User: What is the starting design, and how does it sit on its target?

Model: It is a 66-residue minibinder against the DNA replication complex GINS protein SLD5 from Chironomoidea. Every structure and every verdict on binding here comes from computation, with no experiment behind it.

Target sequence: MSDDELQLFSEERVSNDGNDSEDMDEELITPQKLLQRIESAWMNEKHSPDILPFQGEMVDLMLGQLAHMEENLEAIDRNDFRKITHKMELERIRFIVASYLRCRLQKLEEFTQHILTEERKRPPDKKRLSDAEVKFAEDFFESVERHFQLLALRHIPPNQDDITKRIVRPNLMSNVFFRVVKSCGTVVNTNDEEVELLEDSQHMLPYQLISDLIIKGDIQLI

Starting binder: MSEAARRIRRLIAEASRAGVRDAFRQFWEAFDLIYEGRESGRLSIEEASELLAELLEALYDYIRNR

The binder lays its second and third helices against a mostly helical surface. Its Phe24, Trp28, Phe31, Leu52, Leu56, Leu59 and Tyr60 cover a largely nonpolar stretch that includes the target's Phe95, Ala98, Leu101 and Leu105. The binder's Asp32, Arg38, Glu46 and Arg66 form salt bridges with the target's Arg102, Glu91, Lys87 and Asp139, respectively.

User: What happens with asparagine in place of Asp32 and aspartate in place of Tyr60?

Model: The design comes out far behind the start in the prediction, with no reliable placement on the target. Asp32 had paired with the target's Arg102, while Tyr60 lay against the target's Val59, Leu63 and Leu101 and hydrogen-bonded to its Asp60. Neutralizing a salt bridge and putting an acid beside another acid could each be costly.

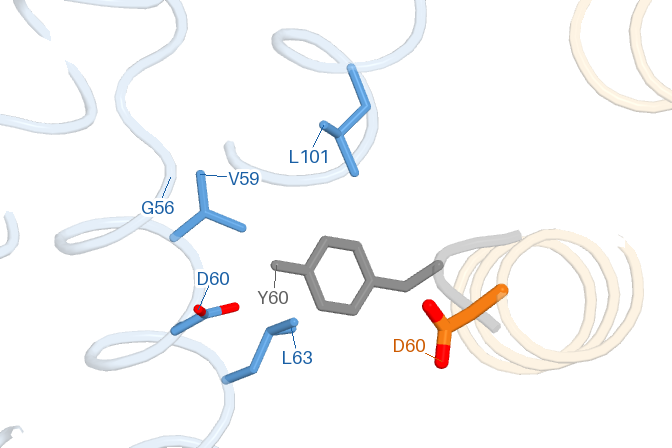
Aspartate in place of Tyr60 near the target's Val59, Asp60, Leu63 and Leu101, with the old side chain gray, the new one orange and target residues blue. These views use one predicted model apiece and draw its polar contacts as dashes; only those that persist from model to model count as bonds in the text.

User: And glutamine in place of Arg64?

Model: That change is computed to be favorable, and the design becomes the current lead. Arg64 only grazed the target's Asp60 and Ala132, and the shorter, neutral glutamine just brushes Ala132. Such faint contacts do not explain the gain.

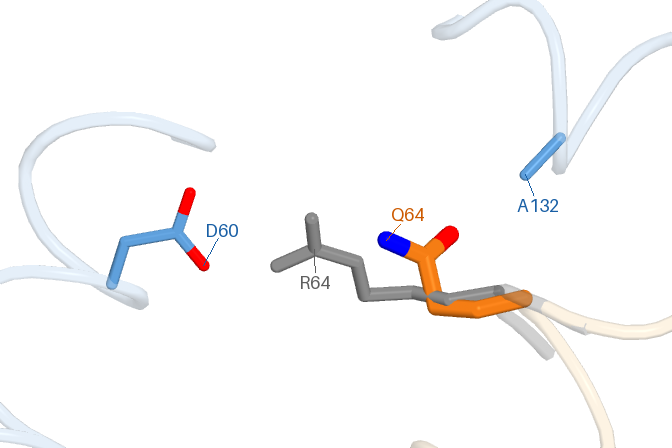
Glutamine in place of Arg64, with the target's Asp60 and Ala132.

User: How does tryptophan in place of Phe31 fare?

Model: It is far inferior to the current lead by the score. Both rings touch the target's Phe95, Ala98, Ser99 and Arg102, so the extra bulk reaches no new partner. The larger ring may fit poorly in that space.

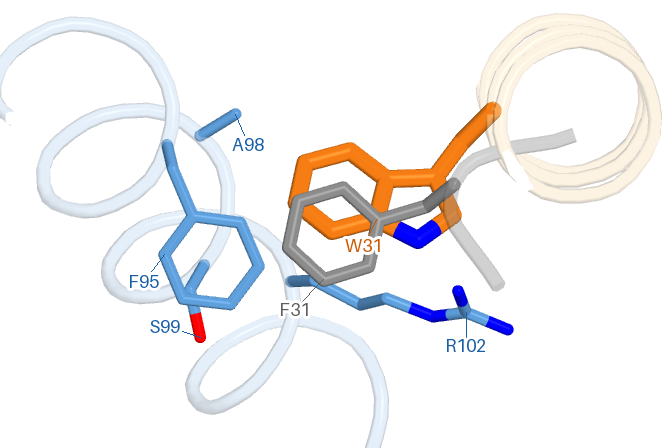
Tryptophan in place of Phe31, with the target's Phe95, Ala98, Ser99 and Arg102.

User: What about leucine in place of Trp28, together with arginine in place of Leu52?

Model: The pair comes out behind in the prediction. Leu28 keeps the tryptophan's contacts with the target's Arg102, Leu105 and Gln106. Arg52 stays against the target's Arg94 and Phe95 and turns a packing contact with Glu91 into a salt bridge. However, the binder's Arg38 stops packing against that glutamate, and its Phe31 loses the target's Phe95 and Ser99. The new arginine may disturb its neighbors, though neither change is isolated.

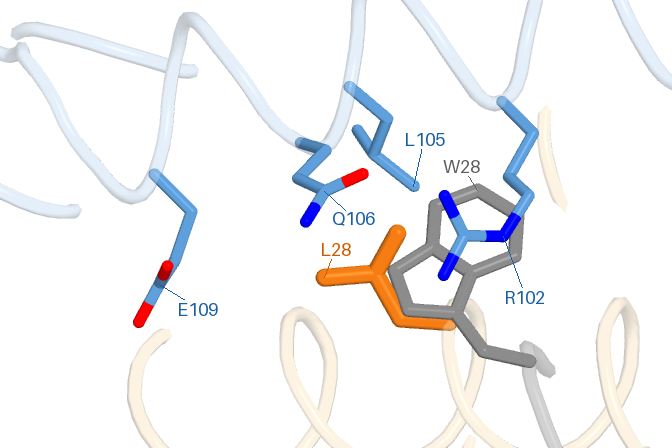
Leucine in place of Trp28, with the target's Arg102, Leu105, Gln106 and Glu109.

User: Suppose lysine goes in place of Leu56 and phenylalanine in place of Gln64.

Model: This is computed to be highly unfavorable, and the binder has no dependable pose. Leu56 had nestled among the target's Leu63, Arg94, Val97 and Ala98, whereas Gln64 hardly met the target. Burying a positive charge near that arginine is the likelier problem, but the phenylalanine may contribute.

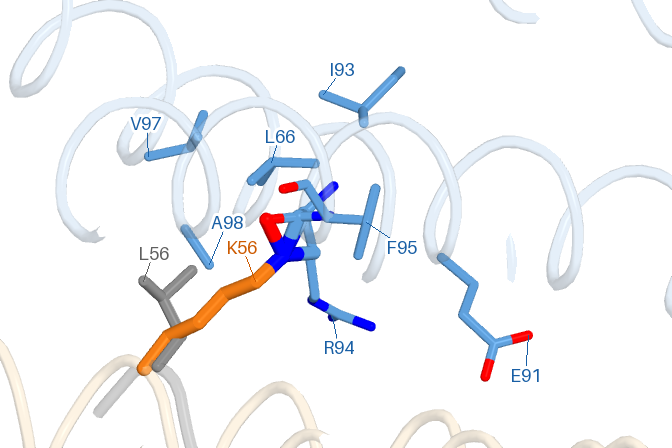
Lysine in place of Leu56, with target residues including Arg94, Phe95, Val97 and Ala98.

User: What does glycine in place of Arg21 do?

Model: By the score, it is inferior. The long arginine side chain rested on the target's Ser143 and His147, while glycine makes only glancing contact with the target's Phe140. Lost packing probably matters, and glycine also tends to loosen a helix.

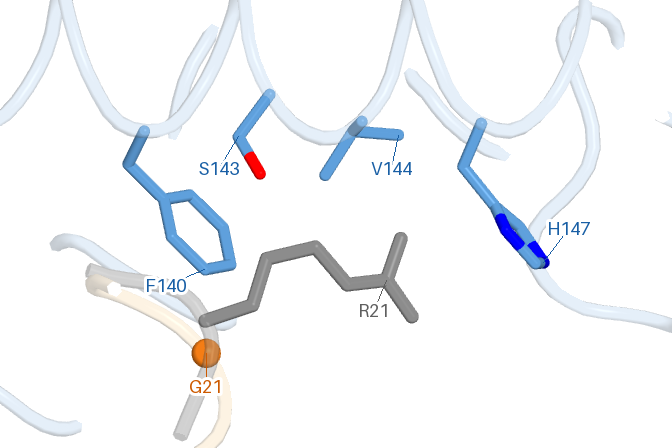
Glycine in place of Arg21, with the target's Phe140, Ser143, Val144 and His147.

User: And aspartate in place of Glu46?

Model: The design comes out ahead in the prediction and is now the current lead, carrying Gln64 and Asp46. Glutamate both packed against the target's Lys87 and formed a salt bridge with it, and aspartate keeps only the bridge. A shorter acid may hold that charge pair with less flexibility to give up.

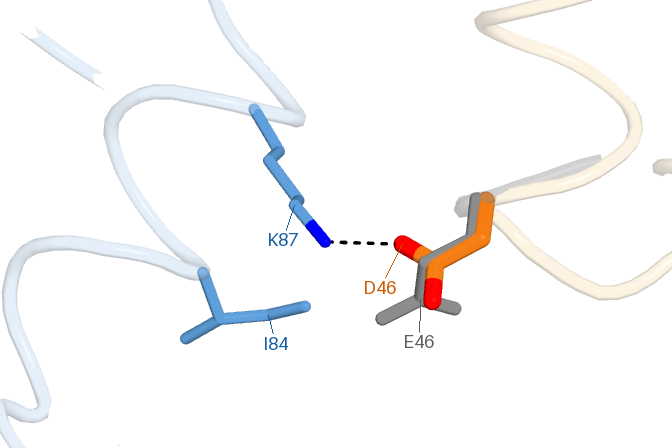
Aspartate in place of Glu46, with the target's Ile84 and Lys87.

User: How about threonine in place of Ser49?

Model: The change is computed to be unfavorable. Serine skimmed the target's Lys87 and Arg94. Threonine also skims the target's Glu91, which the binder's Ile45 now packs against. These additions do not account for the decline, although a branched side chain is generally less comfortable in a helix.

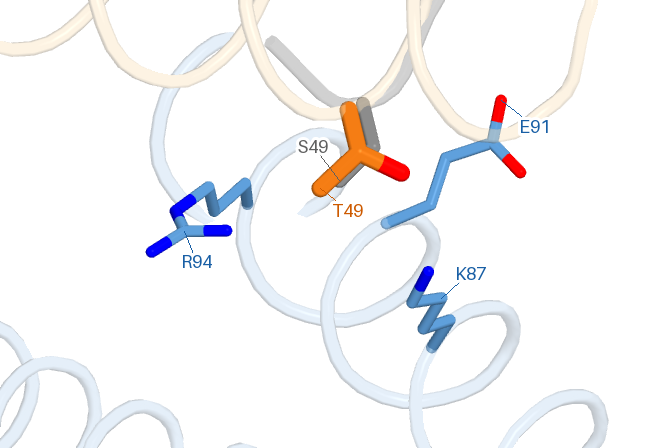
Threonine in place of Ser49, with the target's Lys87, Glu91 and Arg94.

User: What comes of tyrosine in place of Phe31 with alanine in place of Leu52?

Model: The prediction puts this design far behind, and the binder shifts to a different pose. Phe31 and Leu52 had both leaned on the target's Phe95. Now Tyr31 and Ala52 both meet the target's Phe81 and Ile84, and the binder's Trp28 leaves the target's Leu105 and Gln106. Adding a hydroxyl while shrinking a nearby leucine may spoil the nonpolar fit, but their effects cannot be separated.

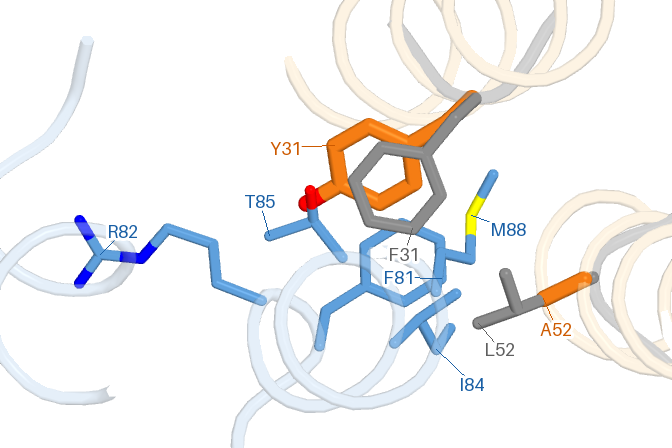
Tyrosine in place of Phe31 and alanine in place of Leu52, with the old binder laid onto the new pose near the target's Phe81, Ile84, Thr85 and Met88.

User: And histidine in place of Val20 with tyrosine in place of Phe24?

Model: Together they are much inferior by the score. His20 hydrogen-bonds to the target's Asp139 but gives up valine's packing on Phe136 and Phe140. Tyr24 hydrogen-bonds to the target's Glu109 and reaches Phe140, but loses Leu105. The new bonds apparently do not repay the disturbed nonpolar packing.

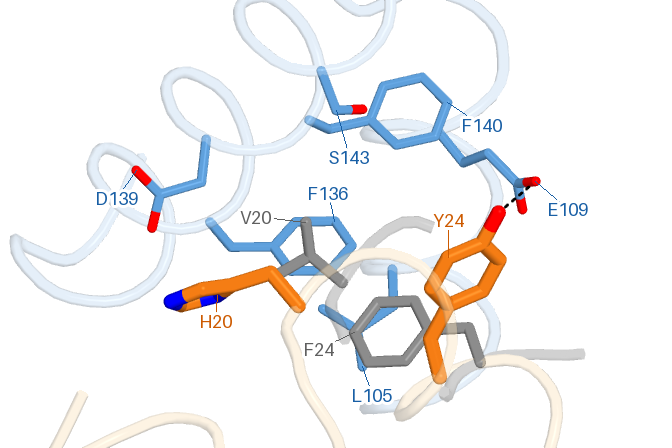
Histidine in place of Val20 and tyrosine in place of Phe24, with the target's Leu105, Glu109, Phe136, Asp139 and Phe140.

User: What about aspartate in place of Trp28 and methionine in place of Phe31?

Model: This design is superior by the score and takes over as the current lead, keeping Asp46 and Gln64. Asp28 gives up tryptophan's contacts with the target's Leu105 and Gln106 but forms a salt bridge with its Arg102. Met31 retains the phenylalanine's partners. The binder's Phe24 moves off the target's Glu109 and Phe136 and onto Arg102 and Gln106. Charge pairing and a more pliable side chain could both help, so neither change gets sole credit.

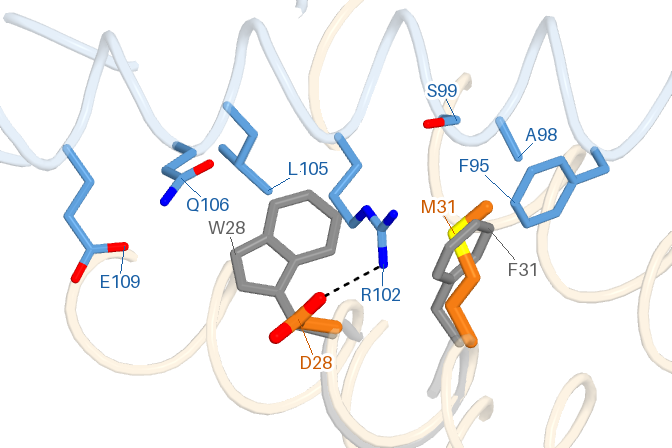
Aspartate in place of Trp28 and methionine in place of Phe31, with target residues including Phe95, Ala98, Arg102 and Leu105.

User: How does leucine in place of Val20 compare?

Model: It falls well behind the current lead in the prediction. Like valine, leucine touches the target's Phe136, Asp139 and Phe140. Elsewhere some contacts form and others break, with the binder's Arg21 losing the target's Ser143 and its Leu56 losing the target's Arg94. The longer side chain may nudge the helices out of position.

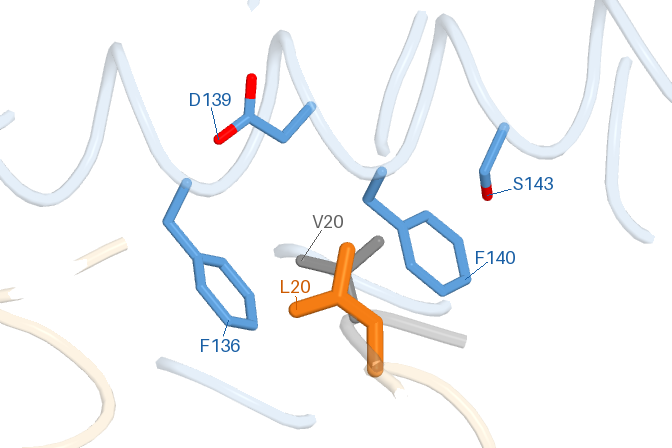
Leucine in place of Val20, with the target's Phe136, Asp139, Phe140 and Ser143.

User: And leucine in place of Phe27?

Model: That is computed to be unfavorable. The ring only grazed the target's Leu105, and leucine makes no consistent target contact. The binder's Phe24 and Asp28 stop packing on the target's Arg102, and its Arg25 comes near the target's Lys165, a like charge. Phe27 may act indirectly, by supporting its neighbors.

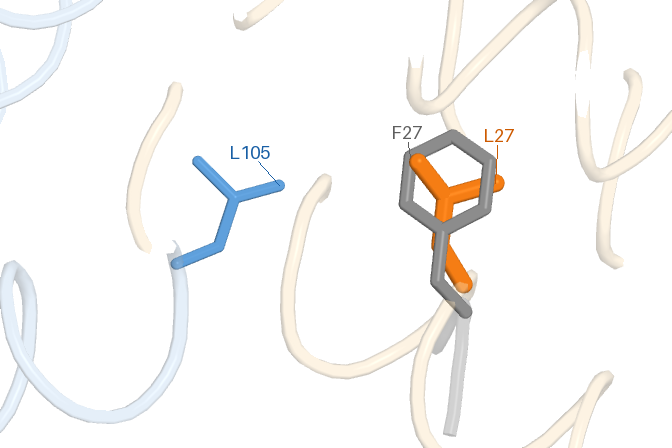
Leucine in place of Phe27, with the target's Leu105.

User: What happens with phenylalanine in place of Tyr62?

Model: The score ranks it as far inferior. Either ring rests on the target's Phe136, so the local contact does not explain the cost of removing a hydroxyl. Farther away, the binder's Phe24 and Asp28 lose their packing on the target's Arg102, which suggests a subtle change in seating.

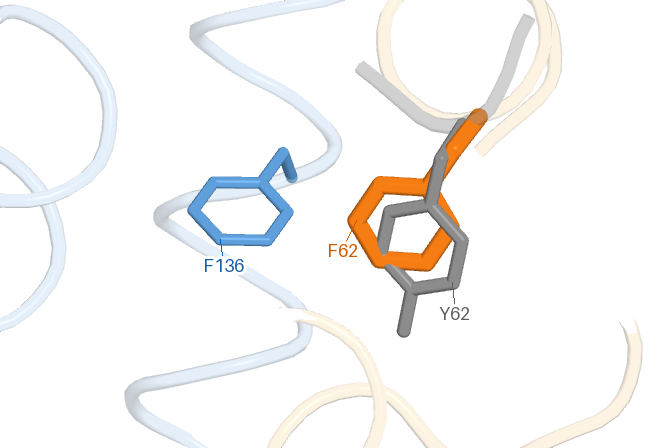
Phenylalanine in place of Tyr62, with the target's Phe136.

User: And glutamate in place of Tyr60?

Model: This change is computed to be strongly unfavorable, leaving no credible binding pose. It removes the ring that lay on the target's Val59, Leu63 and Leu101, and swaps a hydrogen-bond donor for a negative charge near the target's Asp60. Lost packing and repulsion are both plausible causes, and here an acid at this position is costly by itself.

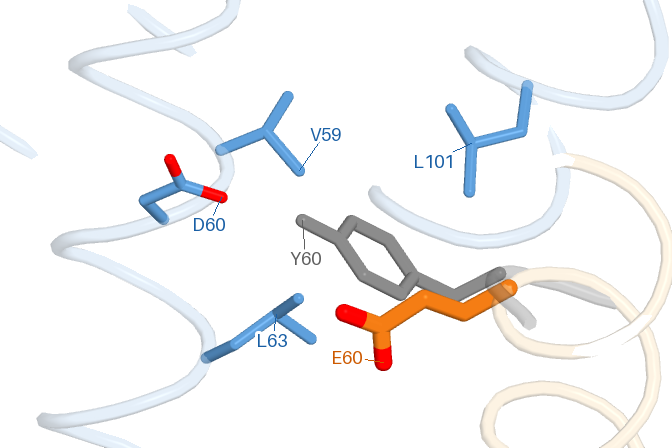
Glutamate in place of Tyr60, with the target's Val59, Asp60, Leu63 and Leu101.

User: What about arginine in place of Phe27 with leucine in place of Tyr60?

Model: The design trails far behind in the prediction. Arg27 loses the ring's faint contact with the target's Leu105. Leu60 still packs on the target's Leu63 and Leu101, but loses Val59 and the hydrogen bond to Asp60. Nonpolar bulk alone may not replace tyrosine, although the loss of Phe27 probably shares the cost.

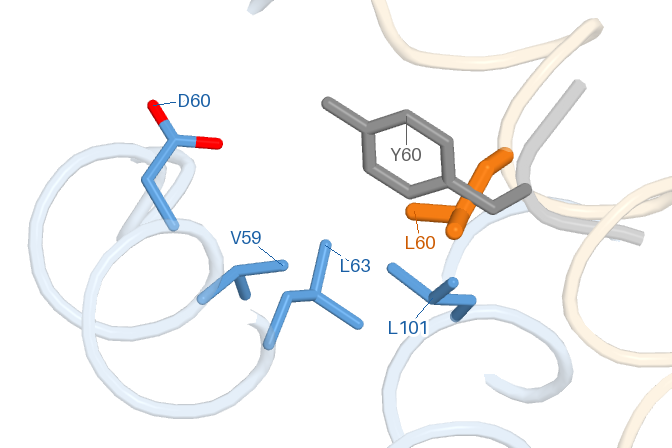
Leucine in place of Tyr60, with the target's Val59, Asp60, Leu63 and Leu101.

User: And alanine in place of both Val20 and Phe24?

Model: That design is inferior by the score. Ala20 keeps valine's contacts with the target's Phe136, Asp139 and Phe140. Ala24 still reaches the target's Leu105 but loses Arg102 and Gln106. The missing ring is the more visible loss, though either truncation could matter.

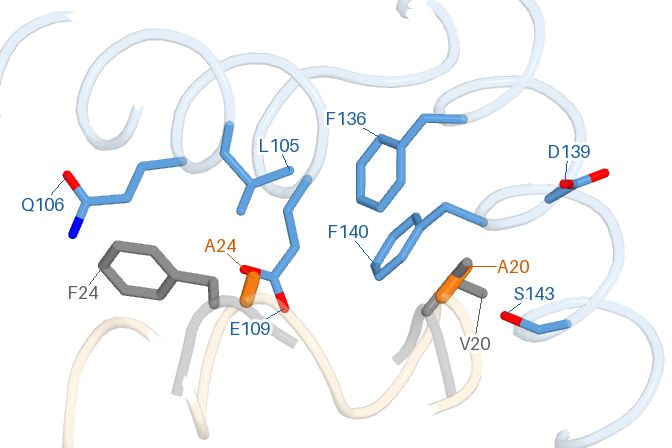
Alanine in place of Val20 and Phe24, with target residues including Leu105, Gln106, Phe136 and Phe140.

User: How do isoleucine in place of Leu56 and leucine in place of Arg66 fare?

Model: They come out behind in the prediction. Ile56 has the same target partners as leucine, including Val97 and Ala98. Leu66 stays on the target's Phe136 but loses Ala132 and the salt bridge to Asp139. That broken charge pair is a plausible cause, though isoleucine's different branching may also count.

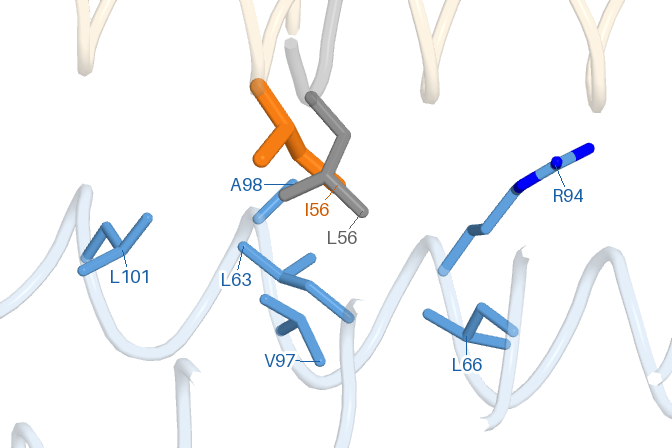
Isoleucine in place of Leu56, with target residues including Leu63, Arg94, Val97 and Ala98.

User: Which design is best overall?

Model: The one carrying Asp28, Met31, Asp46 and Gln64, which is far superior to the start by the score and has a confidently predicted interface. In this model, Gln64 packs against the target's Phe54 and Glu133 and hydrogen-bonds to its Ser130 and Glu133, contacts not seen when it was introduced.

Final binder: MSEAARRIRRLIAEASRAGVRDAFRQFDEAMDLIYEGRESGRLSIDEASELLAELLEALYDYIQNR

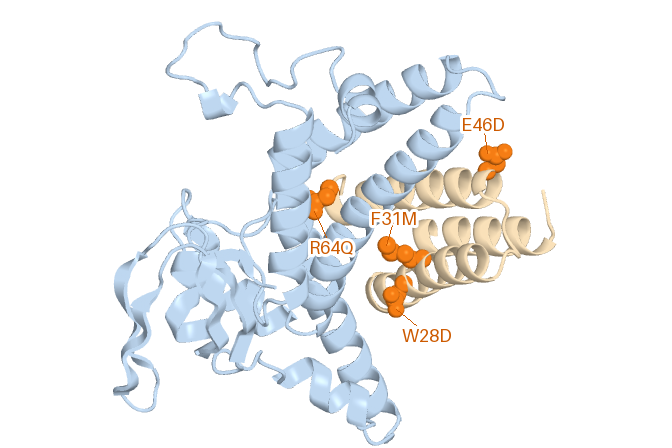
The whole final complex, with the target pale blue, the binder pale orange and the side chains that differ from the start as orange spheres.

User: So what does this target want from a binder?

Model: The predictions favor a closely fitted nonpolar center: the binder's Met31, Leu52, Leu56 and Leu59 over the target's Phe95, Val97, Ala98 and Leu101, with Phe24 on the target's Leu105. The binder's Tyr60 offers both a ring for packing and a hydroxyl for the target's Asp60. Near the target's Phe136 and Phe140, they favor a compact valine at binder position 20, arginine at 21 and tyrosine at 62. Phe27 and Ser49 are best kept despite their scant contact.

Around that center, they favor complementary charges: aspartates at binder positions 28 and 32 for the target's Arg102, aspartate at 46 for its Lys87, and arginines at 38 and 66 for its Glu91 and Asp139. Neutral glutamine is preferred to arginine at 64.

The predictions argue against an acid at binder position 60, larger side chains at 20 or 31, and glycine at 21. Less certainly, since those changes came in pairs, they also disfavor a positive charge at 52 or 56 and trading nonpolar packing for hydrogen bonds at 20 and 24.